# Mutating an antibody Fv against a DUF503 domain-containing protein

The target was a DUF503 domain-containing protein from Oceanithermus: MKTYVGVFTARLETPWVTSLKEKRAVIRPVMERIKARFPVSAARVAGLDEHGWEQVGFSVVGGDAEWVDGVLDAVERFLYAAGEYRVVVLAREVLVFDGTMTPGAER

The starting heavy (HC) and light (LC) variable domains, each numbered sequentially, were: VH: EVKLLESGPGLVQPSQTLSLTCTVSGFSLNHRGVSWVRQPPGKGLEWIAAIYPFDDKEYNSALKSRLSINRDTSKSQVFLKMNSLQTEDTAIYFCTRYKTTSPFDYWGPGTMVTVSS VL: DIQMTQSPPSLSASLGDKVTITCQASQDIGKRLAWYQQKPGKAPRQLIRYSSTLSLGTPSRFSGSGSGRDFSFSISNVASEDIASYYCLQSMRQFTFGAGTKLEIK

Predicted structure:
Amino acid sequence: MKTYVGVFTARLETPWVTSLKEKRAVIRPVMERIKARFPVSAARVAGLDEHGWEQVGFSVVGGDAEWVDGVLDAVERFLYAAGEYRVVVLAREVLVFDGTMTPGAER
Amino acid sequence: EVKLLESGPGLVQPSQTLSLTCTVSGFSLNHRGVSWVRQPPGKGLEWIAAIYPFDDKEYNSALKSRLSINRDTSKSQVFLKMNSLQTEDTAIYFCTRYKTTSPFDYWGPGTMVTVSS
Amino acid sequence: DIQMTQSPPSLSASLGDKVTITCQASQDIGKRLAWYQQKPGKAPRQLIRYSSTLSLGTPSRFSGSGSGRDFSFSISNVASEDIASYYCLQSMRQFTFGAGTKLEIK
């Protein structure tokens, strides 16, 4: 039995925005709607102090790779449809989580 | 094997409502979206509507007021309704699968709809 | 709404020619563009996705390129089985097909 993790990160560009308050008013409602409609974890991950852009990320865990990828499809379609920013997809992957310990912490 | 198959009435009269069904196999409607595309005789392709997992929907803005797209995932079927038909709605209607990395990668053979009195 | 301008509306080519079809988007669509072939009486078939990636089963004589607003599709060594109409599709915001290009062999 395999576990799959879907990850999707994008930069949302708001070049017409001149304040952080204005940016948050554009982006926050979209992020809340995504969390409400889809079985994803969602986060703002970079550009938090920039008024012209913000990087967002989403993740989903499931037992079926096609289902996990389909959730990411639905989130991406929804994100593009919102229409108040430009979307630049930075990364999108479906990863297998097999429980193998990674030895990266020895330093 | 991914397959899509359209079914519909063939001939309808102006002002009536078109009802089309797309039956899919080889994938789950809970995993992938399905879209409707039409082609008037001798003309190009026009996207109409799409439905996605979690019941999200998109409509062609020019047609939206006349359209309704729905699905029954247990029957692997997607339904399109178009109200207030006109002769300009005469076309072959295709259903096709949506996947972000490969949009409209599989198509049904299409079904001809003629709107005529 | 995003408009797609496809050129030319028709092409006549000899066997073995290289032909090029273009699509221009009314706004930046990144690489969210695909190319379809439609033979008379048949459903469209995807040839190229994501601007330049050949879809499964697409012969290597087909190619695509472009990003942003300007996109090209080429057939090298045109063969008789390439008689068809060709369409671009943007998939970034809703879906918009180009008007199509009809390829004939003279």

Structures and binding changes alike were computed, not measured in the lab.

## Mutant 1

HC R32->K, F54->Y and E58->K sent predicted binding sharply downward. In CDR-H1, R32 had bridged target E66, D69 and D73. In CDR-H2, F54 had lain against target F38, P39, W67 and V71, and E58 had paired with target R77. The mutant could not be placed reliably, but reversing the charge beside R77 was one plausible cause.

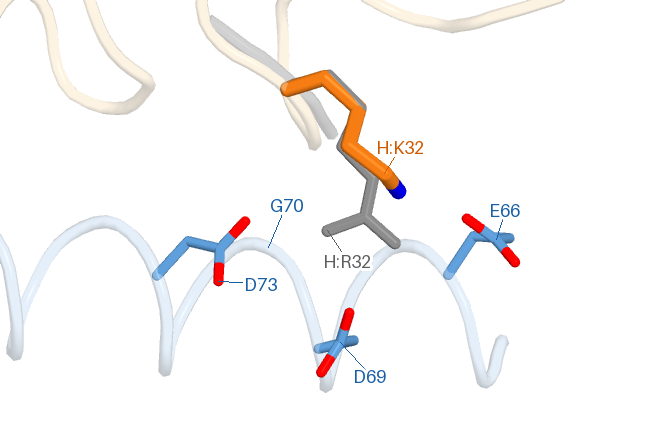
HC R32->K, overlaid on the earlier pose near target E66, D69 and D73, with the old side chain gray, the new orange and the target blue. The close-ups each come from a single predicted structure, whose polar contacts are dashed; only those that persist from model to model count as bonds in the text.

## Mutant 2

Carrying HC Y52->F and K99->R, the Fv was predicted to be a weaker binder than the working design, still the starting sequence. F52 lay against target R77 but lacked tyrosine's hydrogen bond to it. In CDR-H3, K99 had only grazed the target. R99 paired with target D69 but approached target R92, a possible source of repulsion.

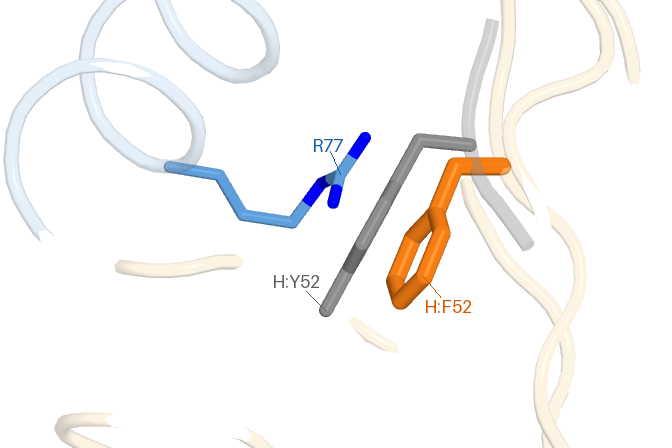
HC Y52->F beside target R77.

## Mutant 3

When introduced together, LC D28->G and S91->G had little effect on modelled binding. G28 gave up a CDR-L1 salt bridge to target R86, which therefore seemed dispensable. In CDR-L3, G91 kept the hydrogen bond to target R77, since that bond came from the backbone.

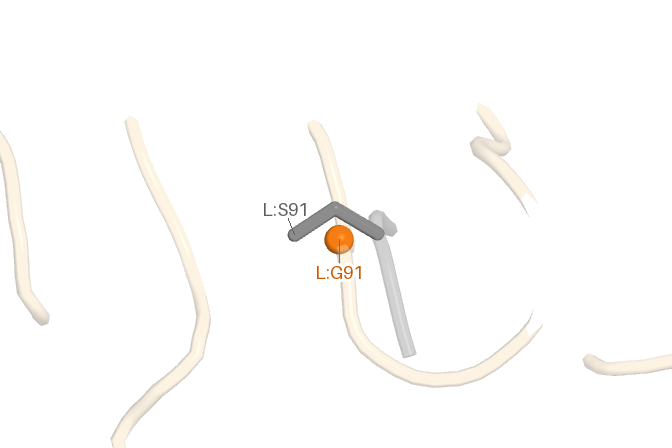
LC S91->G, with no target residue close enough to draw.

## Mutant 4

With HC Y98->Q and LC M92->F, the Fv was expected to grip the target less well. F92 rested on target Y80 as methionine had. Q98 lost tyrosine's contact with target R77, and HC Y52 lost its hydrogen bond there. Aromatic rings pair well with arginine's flat, charged end, so removing one may have been costly.

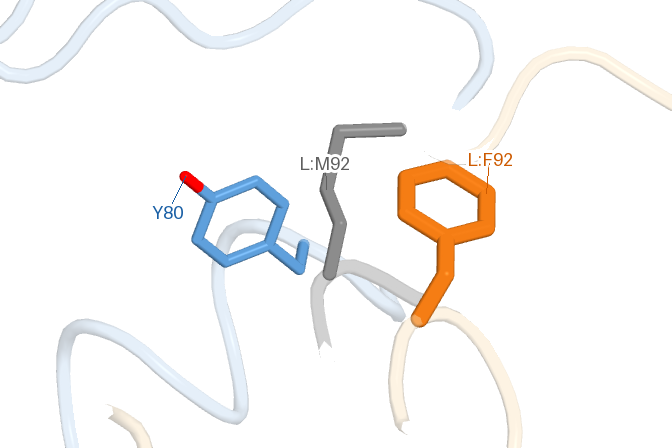
LC M92->F beside target Y80.

## Mutant 5

Predicted binding after HC D55->M, LC R93->Y and LC F95->E was far worse than that of the working design. Position 55 still only brushed target R37, while Y93 lost arginine's contact with target G83. E95 replaced ring packing on target R77 with a salt bridge, suggesting that an opposite charge did not guarantee a better fit.

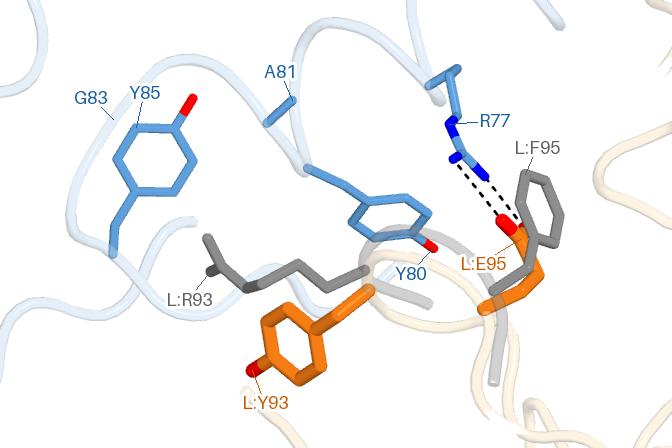
LC R93->Y and F95->E near target R77, Y80 and G83.

## Mutant 6

HC Y52->F with K99->H moved predicted binding upward, and this became the working design. F52 again lay against target R77. H99 hydrogen-bonded to target D69, D73 and R92, and packed against D73. Only position 99 differed from mutant 2, so histidine was favored over arginine. Usually neutral, and able to donate and accept hydrogen bonds, it probably suited this patch of mixed charge.

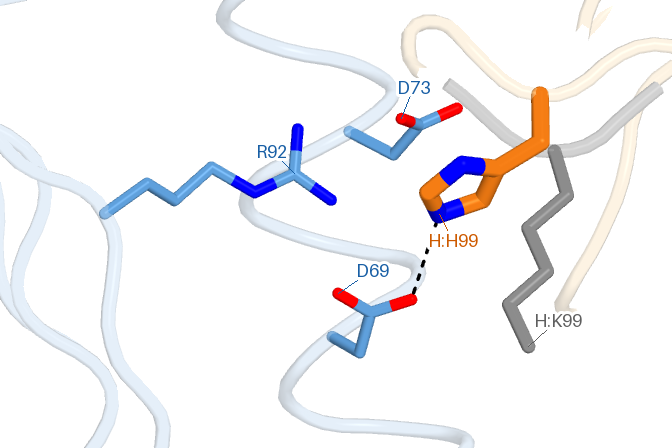
HC K99->H among target D69, D73 and R92.

## Mutant 7

Carrying HC H31->N, LC M92->A and LC Q94->G, the Fv was predicted to bind much like the working design, which was retained. N31 touched target W67 but no longer E66, and A92 scarcely reached target Y80. G94 preserved a backbone hydrogen bond to target R77. None of the original side chains appeared essential.

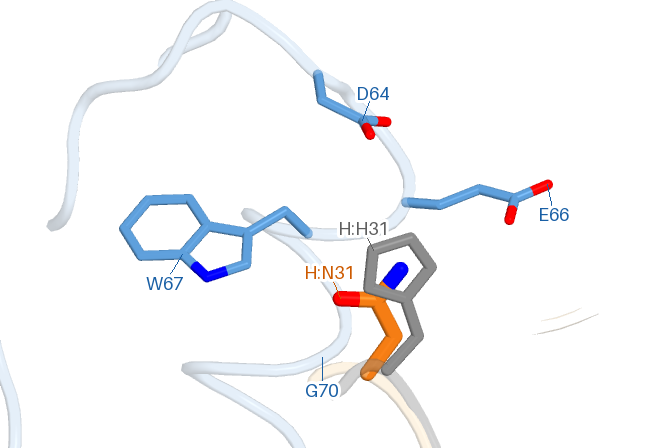
HC H31->N near target E66 and W67.

## Mutant 8

When introduced together, HC D56->L, HC T100->H and LC M92->A improved modelled binding, and all were carried forward. L56 traded a salt bridge with target R37 for packing on target A74, R77 and F78, a largely nonpolar surface suited to leucine. H100 kept threonine's side-chain hydrogen bonds to target D73 and R92 and packed against both. A92 still touched target Y80. No single mutation could be credited.

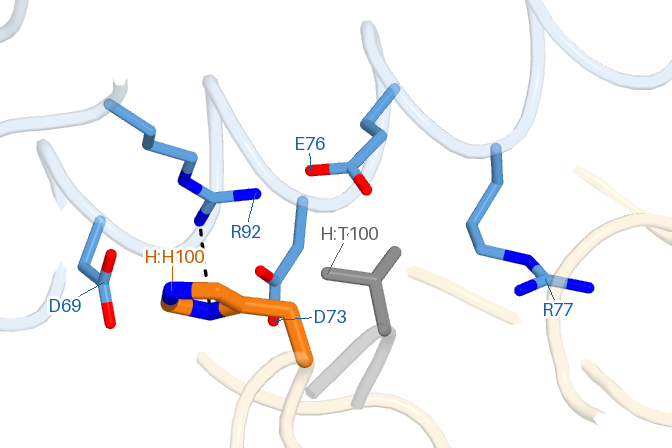
HC T100->H near target D73, E76 and R92.

## Mutant 9

With HC F54->S, LC R32->T and LC F95->I, the expected grip was far poorer, and no dependable pose emerged. F54 had covered target F38, P39 and V71, R32 had paired with target E76, and F95 had lain against target R77. Smaller side chains at all these sites probably removed too much support.

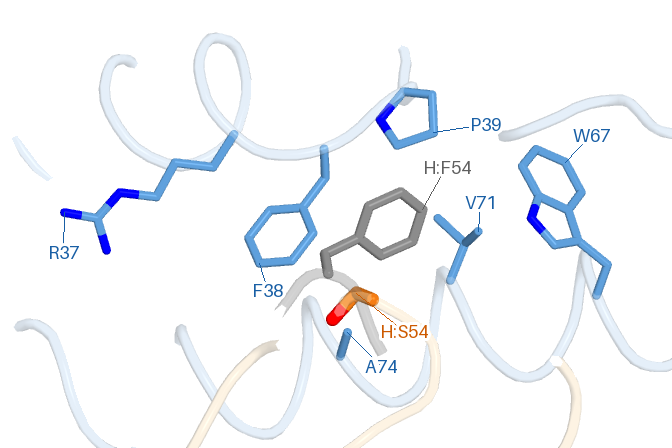
HC F54->S near target F38, P39 and V71.

## Mutant 10

Predicted binding after HC F52->Q, LC R32->Q and LC A92->L was worse than that of the working design. Q52 still touched target R77, and L92 target Y80. Q32 exchanged the salt bridge with target E76 for a hydrogen bond to Y80. Losing either the ring at 52 or the link to E76 could have been responsible.

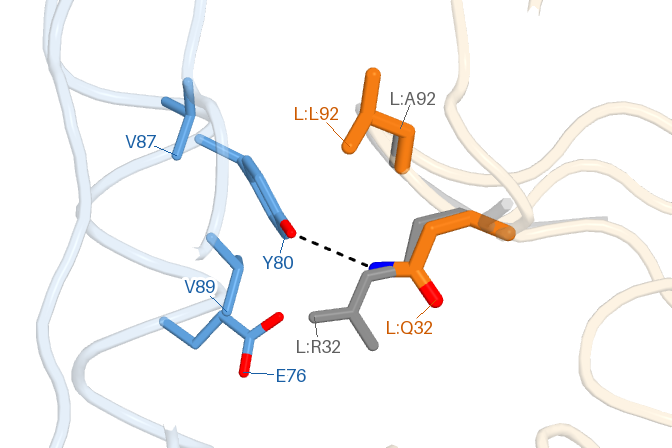
LC R32->Q and A92->L near target E76 and Y80.

## Mutant 11

HC R32->Y, HC D55->E and LC F95->R drove predicted binding steeply downward, leaving no trustworthy pose. Tyrosine could not reproduce the salt bridges to target E66, D69 and D73, and R95 would have put a positive charge beside target R77. The role of position 55, whose backbone had bonded to target R37, was unclear.

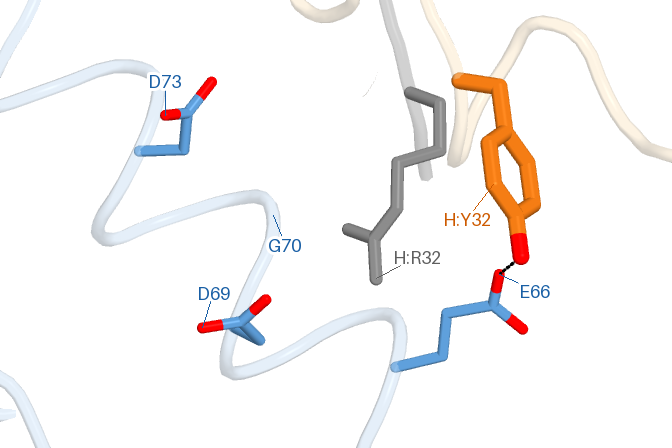
HC R32->Y near target E66, D69 and D73.

## Mutant 12

Carrying HC Y98->R, LC S91->N and LC R93->K, the Fv was predicted to be a much weaker binder. R98 paired with target D73 but sat close to the like charge of target R77, and HC H100 lost hydrogen bonds to target D73 and R92. N91 kept its backbone bond to R77. K93 lost arginine's hydrogen bonds to the backbone of target Y80 and G83, so conserving charge did not conserve contacts.

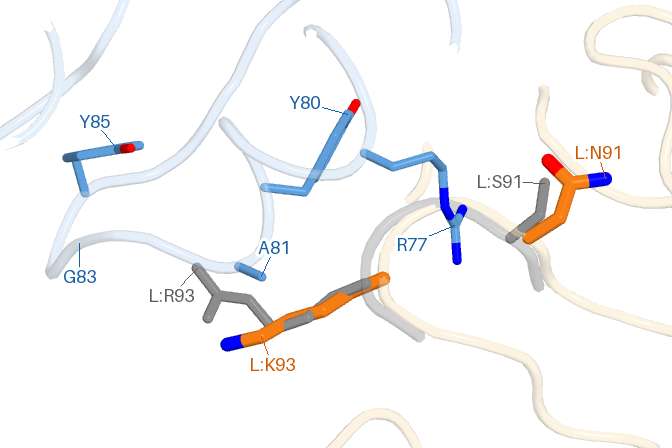
LC R93->K and S91->N near target R77, Y80 and G83.

## Mutant 13

When introduced together, HC F52->L, LC D28->E and LC F95->L impaired modelled binding. Both leucines hardly reached target R77, where the rings had packed, and E28 lost contact with target R86. Since mutant 3 had tolerated losing the R86 salt bridge, the missing rings were the likelier cause.

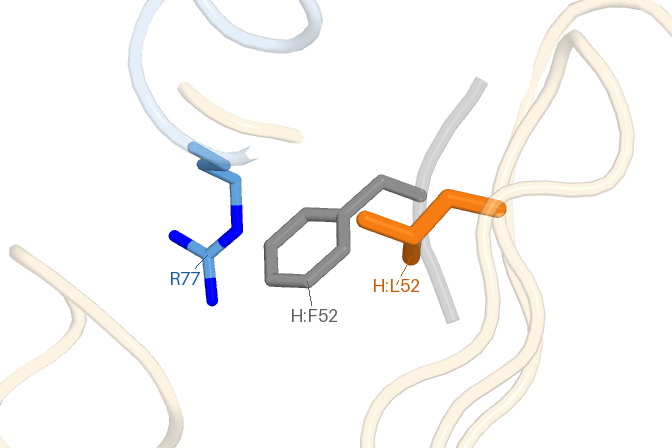
HC F52->L beside target R77.

## Mutant 14

With HC F54->L, HC L56->V and LC R32->Y, the expected grip was about the same, and the working design stood. L54 still covered target F38, P39 and V71, and added A74. The shorter V56 touched target F38 and A74 instead of reaching R77 and F78. Y32 hydrogen-bonded to target E76 and packed on target V89, perhaps offsetting the lost salt bridge.

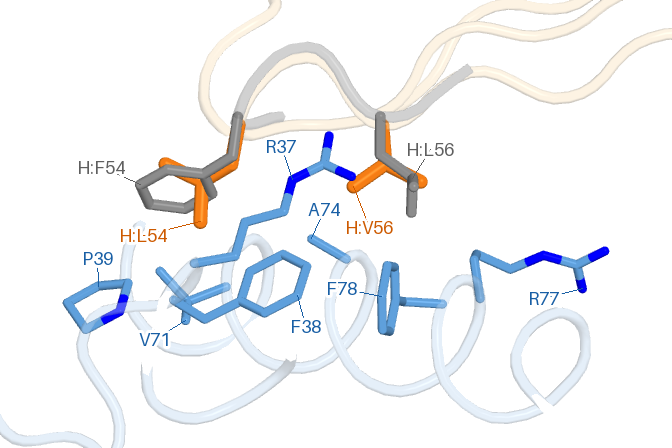
HC F54->L and L56->V near target F38, P39, V71, A74 and F78.

## Mutant 15

Predicted binding after HC F54->Q, LC R32->Y and LC A92->L was on par with that of the working design, so none was kept. Q54 packed on target F38, P39, V71 and A74, suggesting that reach mattered more than aromaticity there. Y32 again bonded to target E76, and L92 rested on target Y80.

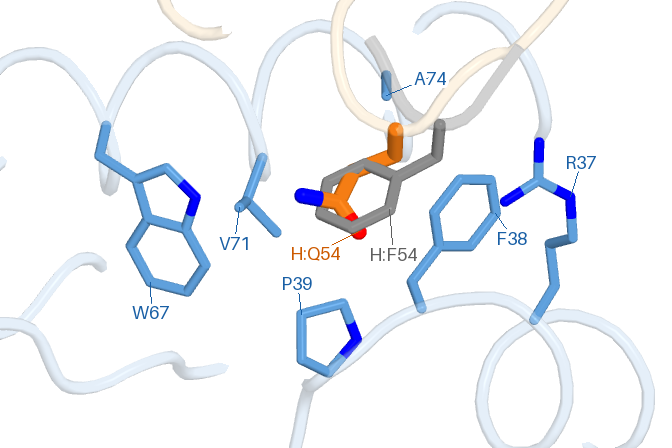
HC F54->Q near target F38, P39, V71 and A74.

## Mutant 16

HC Y98->F, LC A92->L and LC F95->L shifted predicted binding far downward. F98 stayed against target R77 and L92 against target Y80, but L95 made only glancing contact with R77. HC R32 also lost its bridges to target E66 and D73. Because L92 had been tolerated in mutant 15, the loss of the ring at 95 or the hydroxyl at 98 was more suspect.

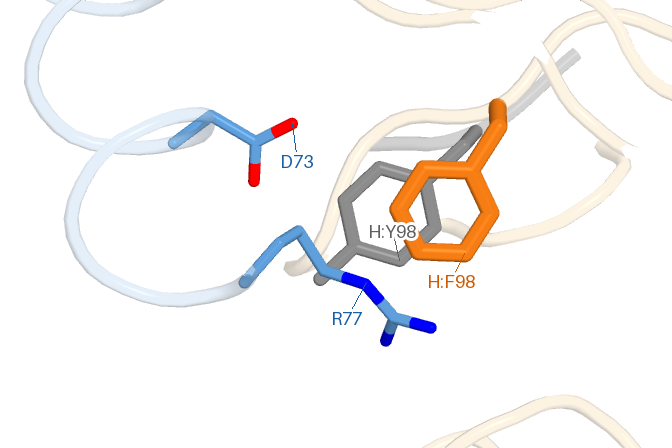
HC Y98->F near target D73 and R77.

## Mutant 17

Carrying HC P53->Y, HC F54->L and LC R32->Y, the Fv was predicted to bind far more weakly. Y32 bonded to target E76 as before. Y53 pressed on target G70, which proline had only skimmed, while L54 no longer packed on target P39 or V71. Mutant 14 had tolerated L54 and Y32, so the bulky Y53 probably displaced or reshaped CDR-H2.

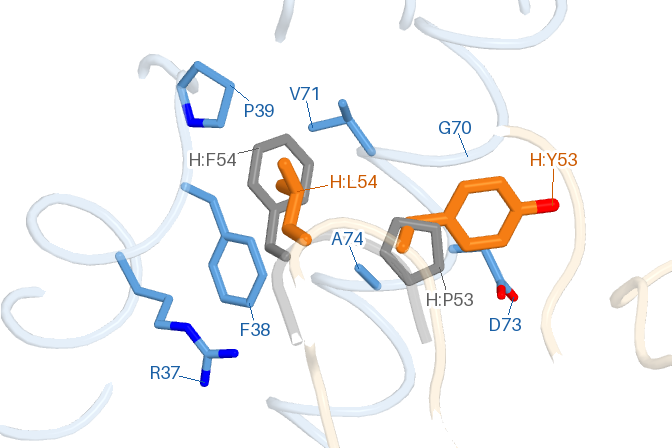
HC P53->Y and F54->L near target F38, G70 and A74.

## Mutant 18

When introduced together, HC H31->N, HC F54->L and LC R32->K improved modelled binding, and all were kept. N31 touched target E66 and hydrogen-bonded to the backbone of target W67. L54 preserved phenylalanine's contacts with target R37, F38, P39 and V71. K32 retained the salt bridge to target E76 and added packing on target Y80. N31 and L54 had each appeared in neutral mutants, which pointed to K32 or the combination without isolating either.

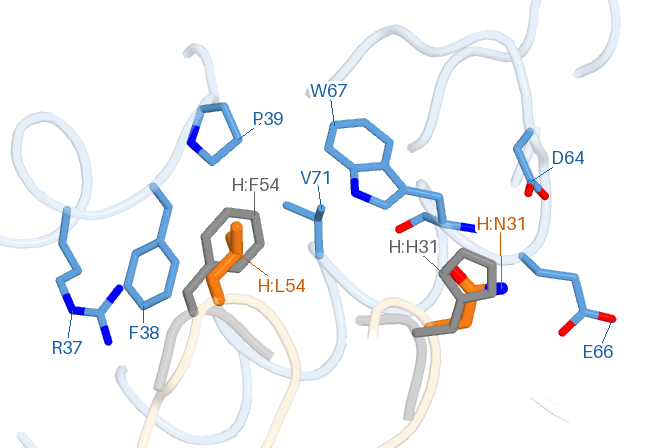
HC H31->N and F54->L near target F38, P39, E66, W67 and V71.

## What the predictions favored

Mutant 18 was the best overall, with a confidently modelled interface and far better predicted binding than the start. It combined HC H31->N, Y52->F, F54->L, D56->L, K99->H and T100->H with LC R32->K and M92->A.

Its sequence was: VH: EVKLLESGPGLVQPSQTLSLTCTVSGFSLNNRGVSWVRQPPGKGLEWIAAIFPLDLKEYNSALKSRLSINRDTSKSQVFLKMNSLQTEDTAIYFCTRYHHTSPFDYWGPGTMVTVSS VL: DIQMTQSPPSLSASLGDKVTITCQASQDIGKKLAWYQQKPGKAPRQLIRYSSTLSLGTPSRFSGSGSGRDFSFSISNVASEDIASYYCLQSARQFTFGAGTKLEIK

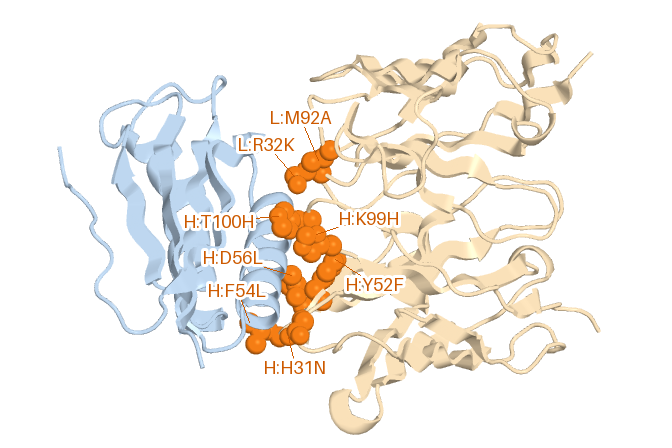
The final complex, with the target pale blue, the binder pale orange and the changed side chains as orange spheres.

The predictions favored an interface centered on target R77, surrounded by the rings of HC F52, HC Y98 and LC F95, the charge of HC E58, and CDR-L3 backbone hydrogen bonds. Target E66 and D69 suited arginine at HC 32, while the mixed charges of target D69, D73 and R92 suited histidines at HC 99 and 100. The nonpolar surface spanning target F38, P39, V71, A74 and F78 was well served by leucines at HC 54 and 56. On the light chain, they favored K32 beside target E76 and Y80, and R93 against the target backbone at Y80 and G83. LC 28, 92 and 94 appeared more permissive.

The predictions disfavored removing the rings around target R77, adding positive charge near target R77 or R92, replacing HC R32, and putting bulk at HC 53. Because every mutant carried several mutations, these preferences remained inferences from combinations.